User: The target is an HTH cro/C1-type domain-containing protein: MSMKNPPHPGLVVLGECIEPFGLSITDAATALGVTRNTLSELVNGKRGISPEMAVRLAKVFGGTEDGWLVQQAHYELAQVRRDQIKVRRLHVA

The starting antibody Fv, numbered sequentially along its heavy (HC) and light (LC) chains, is: VH: QVQLQQSGPRLVRPSQTLSLTCAISGDSMTSRITNFSWIRQSPSRGLEWLGRTIYVGIWINDYAVSVKSRITVNPDTSRNQFTLQLNSVTPEDTALYYCARIDLLLRSDLKYYWGQGTLVTVSS VL: QSALTQPASVSGSPGQSITISCTGTSSGGVSRRFVTWYQQHPDKAPKVLLYYASKRASGVSSRFSGSKSGNTASLTISGLQAEDQADYHCSSLTRSGLTVFGGGTKLTVL

Modelled complex:
Amino acid sequence: MSMKNPPHPGLVVLGECIEPFGLSITDAATALGVTRNTLSELVNGKRGISPEMAVRLAKVFGGTEDGWLVQQAHYELAQVRRDQIKVRRLHVA
Amino acid sequence: QVQLQQSGPRLVRPSQTLSLTCAISGDSMTSRITNFSWIRQSPSRGLEWLGRTIYVGIWINDYAVSVKSRITVNPDTSRNQFTLQLNSVTPEDTALYYCARIDLLLRSDLKYYWGQGTLVTVSS
Amino acid sequence: QSALTQPASVSGSPGQSITISCTGTSSGGVSRRFVTWYQQHPDKAPKVLLYYASKRASGVSSRFSGSKSGNTASLTISGLQAEDQADYHCSSLTRSGLTVFGGGTKLTVL
């Protein structure tokens, strides 16, 4: 079950994988095999978790590749303004 | 059943290098994300974190500002141990030294293990 | 002086609750999210009680709880018992990811 207002997945990476062990963004980026800028954009919420990043996160910090991607998807769904989507269910025979 | 066993000298002369070893049994050093730290304790300063090496697929070191110019922490995976080297010691480095291991179990769960402590006296 | 301030001593009677504070002193220098609490009996290594300010380590009694407010984290011990007499320490992370300890608190059970 997803949270009603989940944090950006990059904040979860920062708060659960990076900060608890006192890693700098630079050192964590080195561990993930990405540039500092790429990781900085993720943890600052400017970038989502791509499939490639999900693989890197699972390999380095744990969790599953799917788990990281599902977390990203839940976040994106929570951002949808459902009241601004005006459609109706179609009836089928 | 992870255990940390410390070894090293109890007396070191001023200006020499203090070297301590923390041997690990019951698990490897690279099976999970693991922080390997040195902490010392004295009556005048209480607990003082000195530094650590951390395994996150690569080894990353960080040291306390107060000792950064004199300290090295090294992992030795072939011997399943990690070491503290503190150069140019003075009597102010006299303390009870602990090693510690912190395992990351599933992103937010942590498990802590401590060595038994080694009292090191620095004096002439 | 430590970047984290704890009272030097506290006391309580069996069955009472006591609280030990851990207060950051610098502007943004120490995290209150990553506060760890330790119990240390004489001649023994510290034992972790709580981490992330309030999460109990495995095997730690629910009599130990943690909270945070402003710059202060607090350890509360309810139902005080004689074996709770010990030194209690807090630690946290600086913005650069270094660990710092508080000065420690001696708990006396009366």

Advisor: All structures and outcomes here are computed predictions, untested by experiment.

User: Gain, loss or no change from HC leucine in place of Val56, methionine in place of Ile60, threonine in place of Asp103 and valine in place of Leu104?

Advisor: A large predicted loss. In the starting design, which stays the reference, HC Val56, Ile60 and Leu104 rest against target Ala31, Asp27 and Phe21 respectively, while HC Asp103 has no stable contact. The mutant cannot be placed reliably, so the cause is unclear.

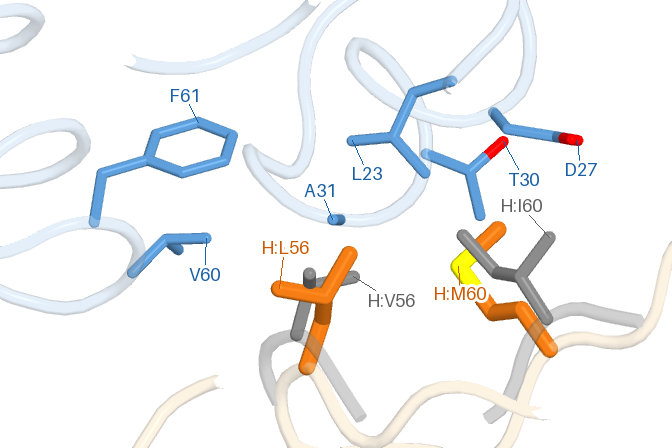
HC leucine in place of Val56 and methionine in place of Ile60 near target Asp27 and Ala31, with old side chains gray, new ones orange and target residues blue. Dashes in these pictures mark polar contacts in a single prediction; a bond that most other predictions lack is treated as absent in the text.

User: What would you anticipate from HC glutamate in place of Val56 and proline in place of Asp103, with aspartate in place of both LC Phe34 and Leu93?

Advisor: A steep predicted decline, with no dependable pose. HC Val56 normally meets target Ala31, and both LC residues meet target Pro20. Acidic groups probably suit these nonpolar partners poorly, and proline may distort CDR-H3.

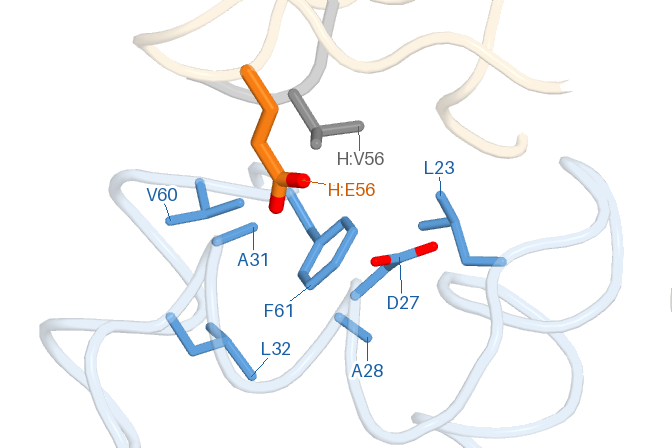
HC glutamate in place of Val56, overlaid on the reference pose near target Ala31 and Phe61.

User: Is HC leucine in place of both Ile54 and Arg107 an upgrade?

Advisor: Yes, a predicted upgrade, and the new reference. HC position 54 shifts its packing from target Phe21 to Leu23. HC position 107 gives up a salt bridge to target Glu16 and contact with Trp68, and only grazes Glu16, Cys17 and Phe61. That bridge seems dispensable, though neither substitution can be credited alone.

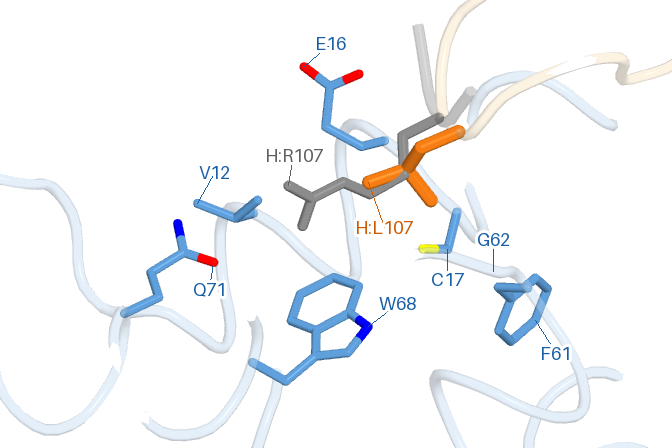
HC leucine in place of Arg107 near target Glu16 and Trp68.

User: Is HC glycine in place of Ser31, with LC valine in place of Ala53 and arginine in place of Gly97, likely to strengthen binding?

Advisor: No, it probably weakens predicted binding, so the reference stands. LC Gly97 just brushes target Gly22, whereas arginine lies against Gly22, Leu23 and Ser24. The other two positions have no lasting contact before or after, so the contacts don't explain a loss.

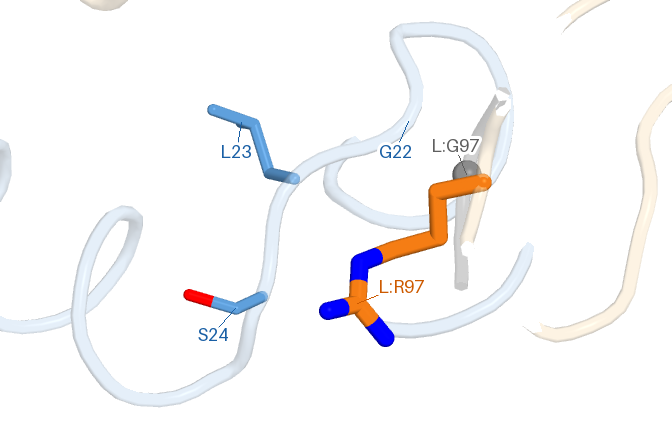
LC arginine in place of Gly97 beside target Gly22, Leu23 and Ser24.

User: What is your verdict on HC isoleucine in place of Leu54, phenylalanine in place of Leu104 and asparagine in place of Ser108: help, hindrance or neither?

Advisor: A predicted help, and this becomes the reference. HC Ile54 returns to target Phe21, which HC Phe104 also meets, as leucine did. HC position 108 loses a faint contact with target Glu16, and HC Val56 leaves target Ala31. Pairing two aromatic rings may improve packing, but that substitution isn't isolated.

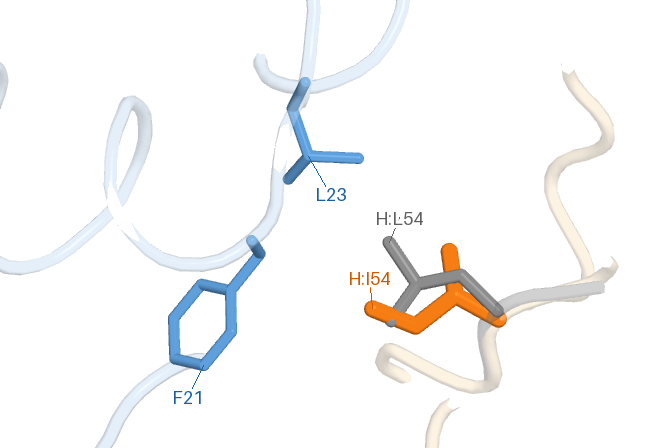
HC isoleucine in place of Leu54 near target Phe21 and Leu23.

User: Is HC glutamate in place of Asn35 and arginine in place of Leu105, with LC tyrosine in place of Phe34, a neutral change?

Advisor: No, it's predicted to be detrimental. Neither HC position holds a target contact in either design, and LC Tyr34 sits against target Glu19 and Pro20 like phenylalanine. The contacts leave this decline unexplained.

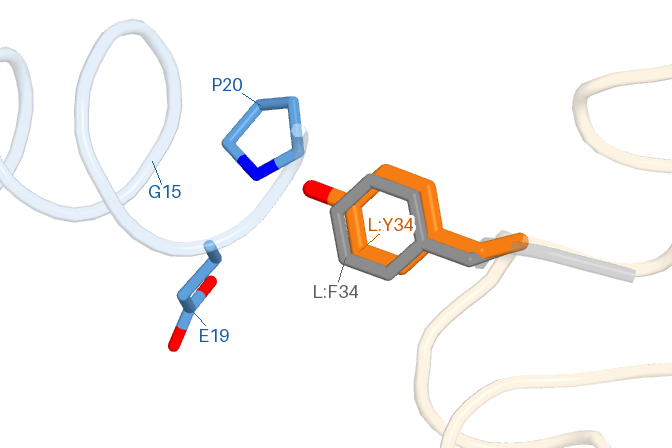
LC tyrosine in place of Phe34 beside target Glu19 and Pro20.

User: Gain, loss or no change from HC tryptophan in place of Arg52, valine in place of Ile58 and leucine in place of Phe104, plus LC tryptophan in place of Phe34?

Advisor: A large predicted loss, with no trustworthy placement. In the reference, HC Arg52 hydrogen-bonds to the backbone of target Gly22, HC Ile58 covers target Thr30 and Ala31, and the two phenylalanines cover target Glu19 to Phe21. A rigid tryptophan may be unable to reproduce arginine's bond, though all these contacts are at stake together.

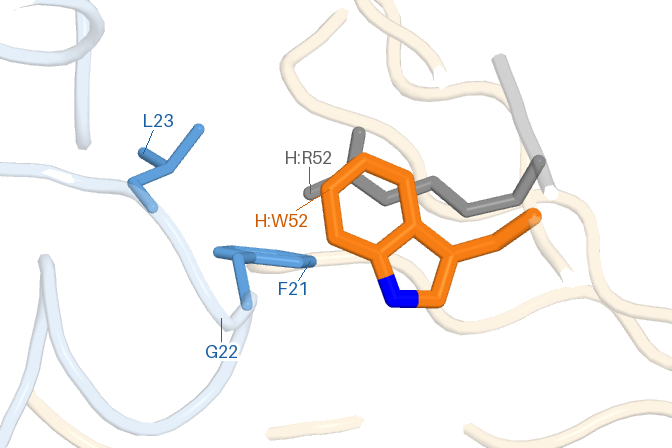
HC tryptophan in place of Arg52 near target Phe21, Gly22 and Leu23.

User: What would you expect from LC tyrosine in place of Phe34, serine in place of Arg95 and asparagine in place of Ser96?

Advisor: A sharp predicted decline. LC Tyr34 keeps the packing against target Glu19 and Pro20 and adds a hydrogen bond to the Gly15 backbone. LC position 95 still lacks a stable contact, and 96 still skims target Gly22. None of this accounts for the drop.

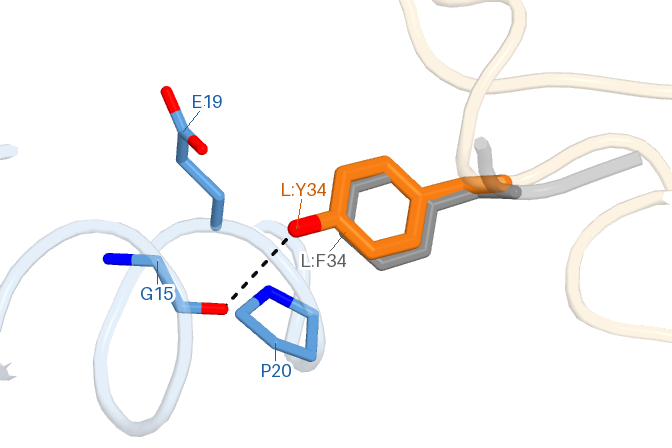
LC tyrosine in place of Phe34 with target Gly15, Glu19 and Pro20.

User: Is HC histidine in place of Ile58, lysine in place of Ile60 and threonine in place of Phe104, with LC glutamate in place of Leu93, an upgrade?

Advisor: No, a major predicted downgrade, and the pose is uncertain. The reference's three HC residues cover target Phe21, Leu23, Asp27, Thr30 and Ala31, while LC Leu93 lightly touches the target loop around Pro20. Polar and charged replacements plausibly undo much of this nonpolar packing.

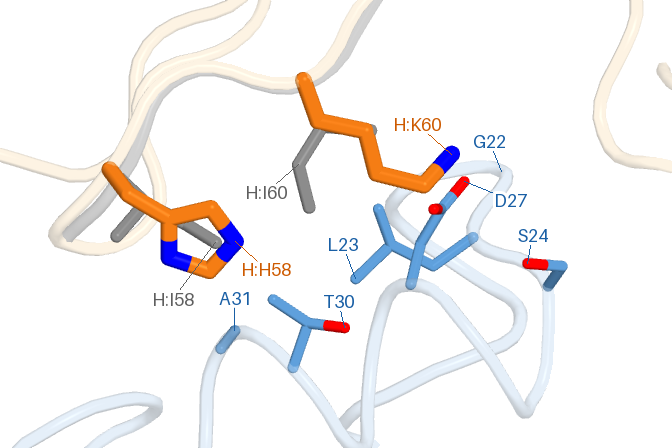
HC lysine in place of Ile60 and histidine in place of Ile58, overlaid on the reference pose near target Leu23, Asp27 and Thr30.

User: Is HC phenylalanine in place of Val56, with LC histidine in place of Ser96, likely to strengthen binding?

Advisor: No, predicted binding is far weaker, without a convincing pose. HC Val56 already reaches target Phe61, and LC Ser96 grazes target Gly22. Larger rings may crowd either spot.

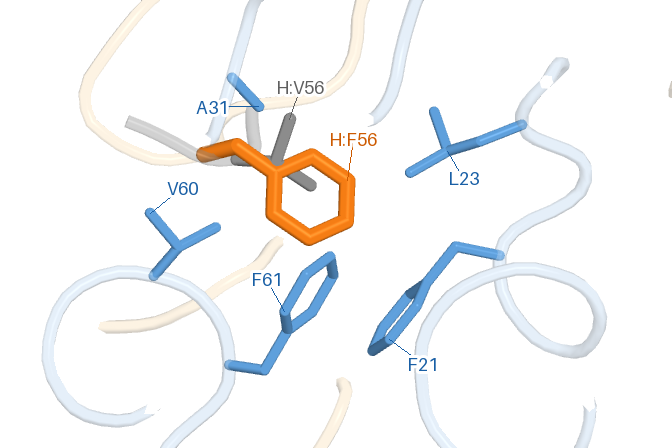
HC phenylalanine in place of Val56 near target Ala31, Val60 and Phe61.

User: Help, hindrance or neither: HC leucine in place of Phe104, with LC tyrosine in place of Phe34 and alanine in place of Gly97?

Advisor: A severe predicted hindrance. In the reference, HC Phe104 meets target Phe21, LC Phe34 meets target Glu19 and Pro20, and LC Gly97 brushes target Gly22. The mutant has no reliable pose, perhaps because its fit changes all along this short stretch.

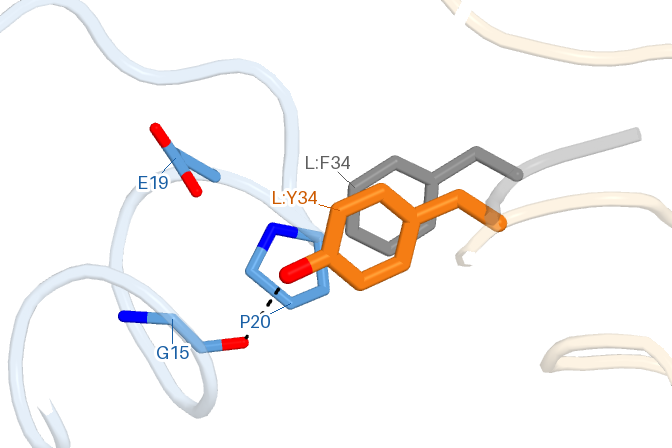
LC tyrosine in place of Phe34 near target Glu19 and Pro20.

User: Is HC methionine in place of Ile33 and serine in place of Phe104, with LC glutamine in place of Arg33, neutral?

Advisor: No, it's predicted to be very detrimental. HC Met33 retains target Phe21 and Phe61, but HC Ser104 hardly reaches them. LC Gln33 loses arginine's salt bridge to target Glu19 and hydrogen bond to the Gly15 backbone, and HC Ile60 leaves target Leu23. These losses apparently outweigh new packing by HC Val56, Leu107 and Leu110 against target Ala31, Trp68 and Phe21 respectively.

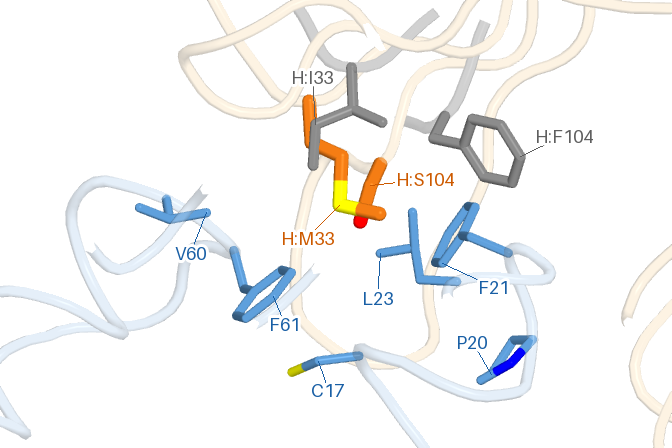
HC methionine in place of Ile33 and serine in place of Phe104 near target Phe21 and Phe61.

User: Gain, loss or no change from HC threonine in place of Asn108, with LC tyrosine in place of Phe34 and arginine in place of Gly97?

Advisor: A predicted loss. HC position 108 remains without a steady partner, and LC Tyr34 keeps target Glu19 and Pro20. LC Arg97 replaces glycine's glancing contact with packing against target Gly22 and Leu23 and a hydrogen bond to the latter's backbone. The contacts offer no clear cause.

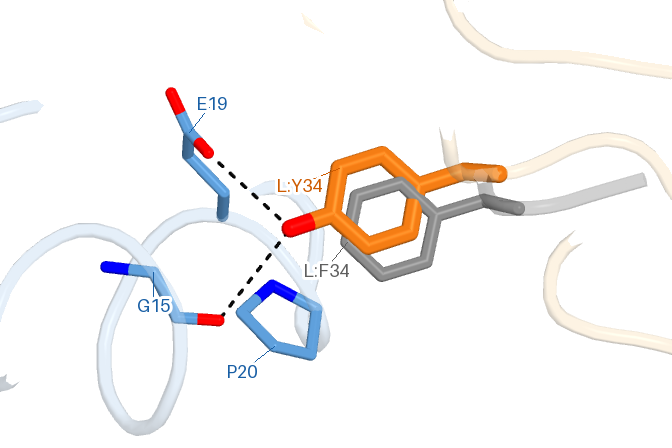
LC tyrosine in place of Phe34 alongside target Gly15, Glu19 and Pro20.

User: What would you anticipate from HC arginine in place of Phe104 and LC tyrosine in place of Ser96?

Advisor: A predicted decline. HC Arg104 still leans on target Phe21, and LC Tyr96, like serine, only skims target Gly22. Putting a charge in nonpolar surroundings may be costly even when the contact survives.

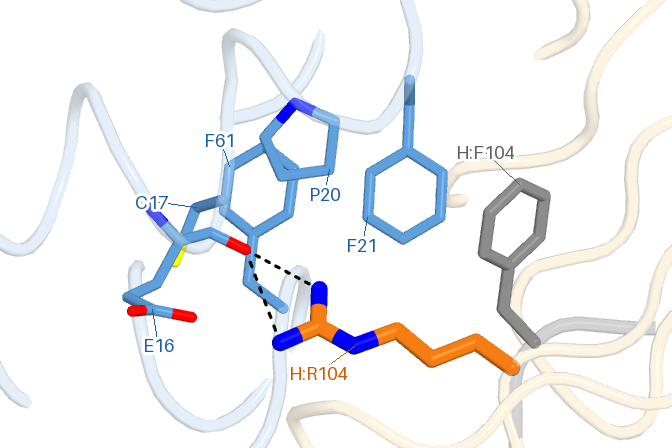
HC arginine in place of Phe104 near target Pro20, Phe21 and Phe61.

User: Is HC tryptophan in place of Phe104, with LC asparagine in place of Phe34, an upgrade?

Advisor: No, a large predicted downgrade, with no settled pose. Tryptophan may be too bulky where HC Phe104 meets target Phe21, while asparagine lacks the ring that LC Phe34 lays over target Glu19 and Pro20. Either could be responsible.

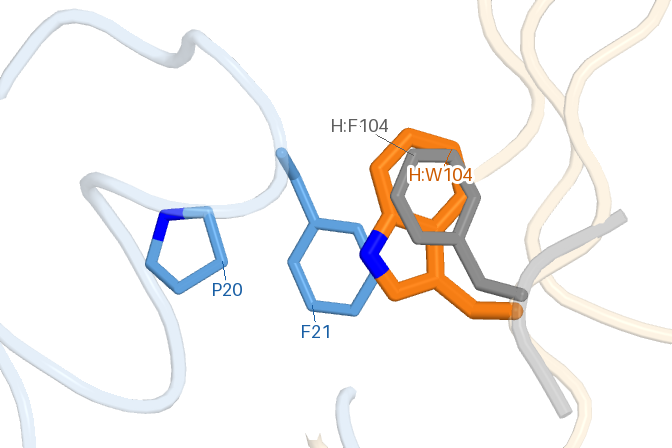
HC tryptophan in place of Phe104 near target Pro20 and Phe21.

User: Are HC leucine in place of Ile54, asparagine in place of Gly57, valine in place of Ile58 and arginine in place of Leu107 likely to strengthen binding?

Advisor: Yes, stronger binding is predicted, and this becomes the reference. HC Asn57 hydrogen-bonds to the backbone of target Ala31 and touches Val60, where glycine had no stable contact. HC Leu54 trades target Phe21 for Leu23, HC Val58 keeps target Thr30 and Ala31, and HC Val56 regains target Ala31. HC position 107 has no lasting contact either way. The new hydrogen bond may contribute, but the gain belongs to the set.

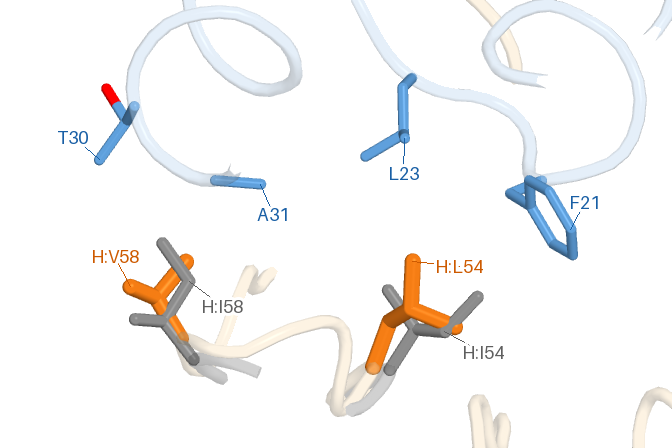
HC valine in place of Ile58 and leucine in place of Ile54 near target Leu23, Thr30 and Ala31.

User: What is your verdict on LC tryptophan in place of Phe34 and alanine in place of Gly97: help, hindrance or neither?

Advisor: A strong predicted hindrance. LC Trp34 hydrogen-bonds to the backbone of target Glu19 and Pro20, and its packing shifts to Pro20, Phe21 and Gly22. LC Ala97 reaches target Leu23 and Ser24, LC Arg32 gains target Glu19, and HC Ile60 gains target Thr30. However, HC Arg52 exchanges its backbone bonds to target Phe21 and Gly22 for a salt bridge with Asp27, and HC Ile33 loses target Phe61. The added bulk seems to displace contacts worth more than those gained.

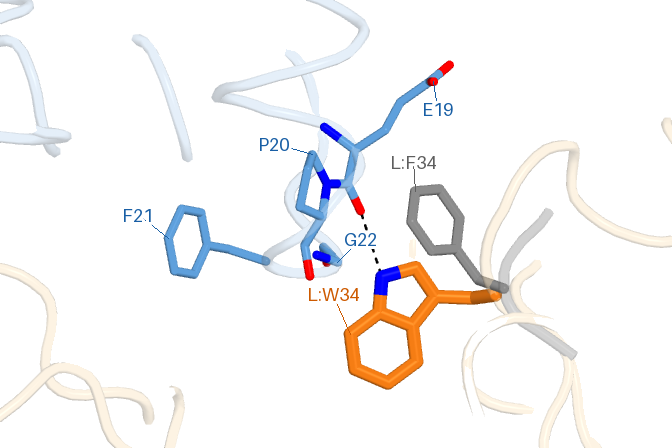
LC tryptophan in place of Phe34 near target Glu19 to Gly22, with the reference binder overlaid on the new pose.

User: Which design is best overall?

Advisor: The current reference, predicted to be far better than the start. It differs by HC Leu54, Asn57, Val58, Phe104 and Asn108: VH: QVQLQQSGPRLVRPSQTLSLTCAISGDSMTSRITNFSWIRQSPSRGLEWLGRTLYVNVWINDYAVSVKSRITVNPDTSRNQFTLQLNSVTPEDTALYYCARIDFLLRNDLKYYWGQGTLVTVSS VL: QSALTQPASVSGSPGQSITISCTGTSSGGVSRRFVTWYQQHPDKAPKVLLYYASKRASGVSSRFSGSKSGNTASLTISGLQAEDQADYHCSSLTRSGLTVFGGGTKLTVL

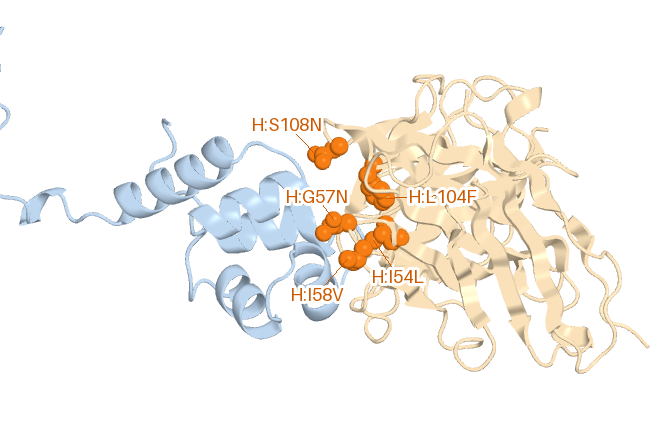
The whole final complex, with the target pale blue, the binder pale orange and side chains that differ from the start as orange spheres.

User: What does this target want from a binder?

Advisor: The predictions favor nonpolar cover for the target loop from Pro20 to Leu23: phenylalanine at LC 34 against Pro20, phenylalanine at HC 104 and isoleucine at HC 33 against Phe21, and aliphatic side chains at HC 54 and 60 against Leu23. Compact valines at HC 56 and 58 suit the neighboring helical surface around target Ala31.

The favored polar contacts are HC Arg52 to the backbone of target Phe21 and Gly22, HC Asn57 to the backbone of target Ala31, and LC Arg33 to target Glu19 and the Gly15 backbone.

Because substitutions come in groups, single-position lessons are tentative. Still, the predictions disfavor mutants that replace LC Phe34, LC Arg33 or HC Arg52, enlarge HC Val56 or LC Gly97, or put a smaller, charged or bulkier residue in place of HC Phe104, even when new contacts appear.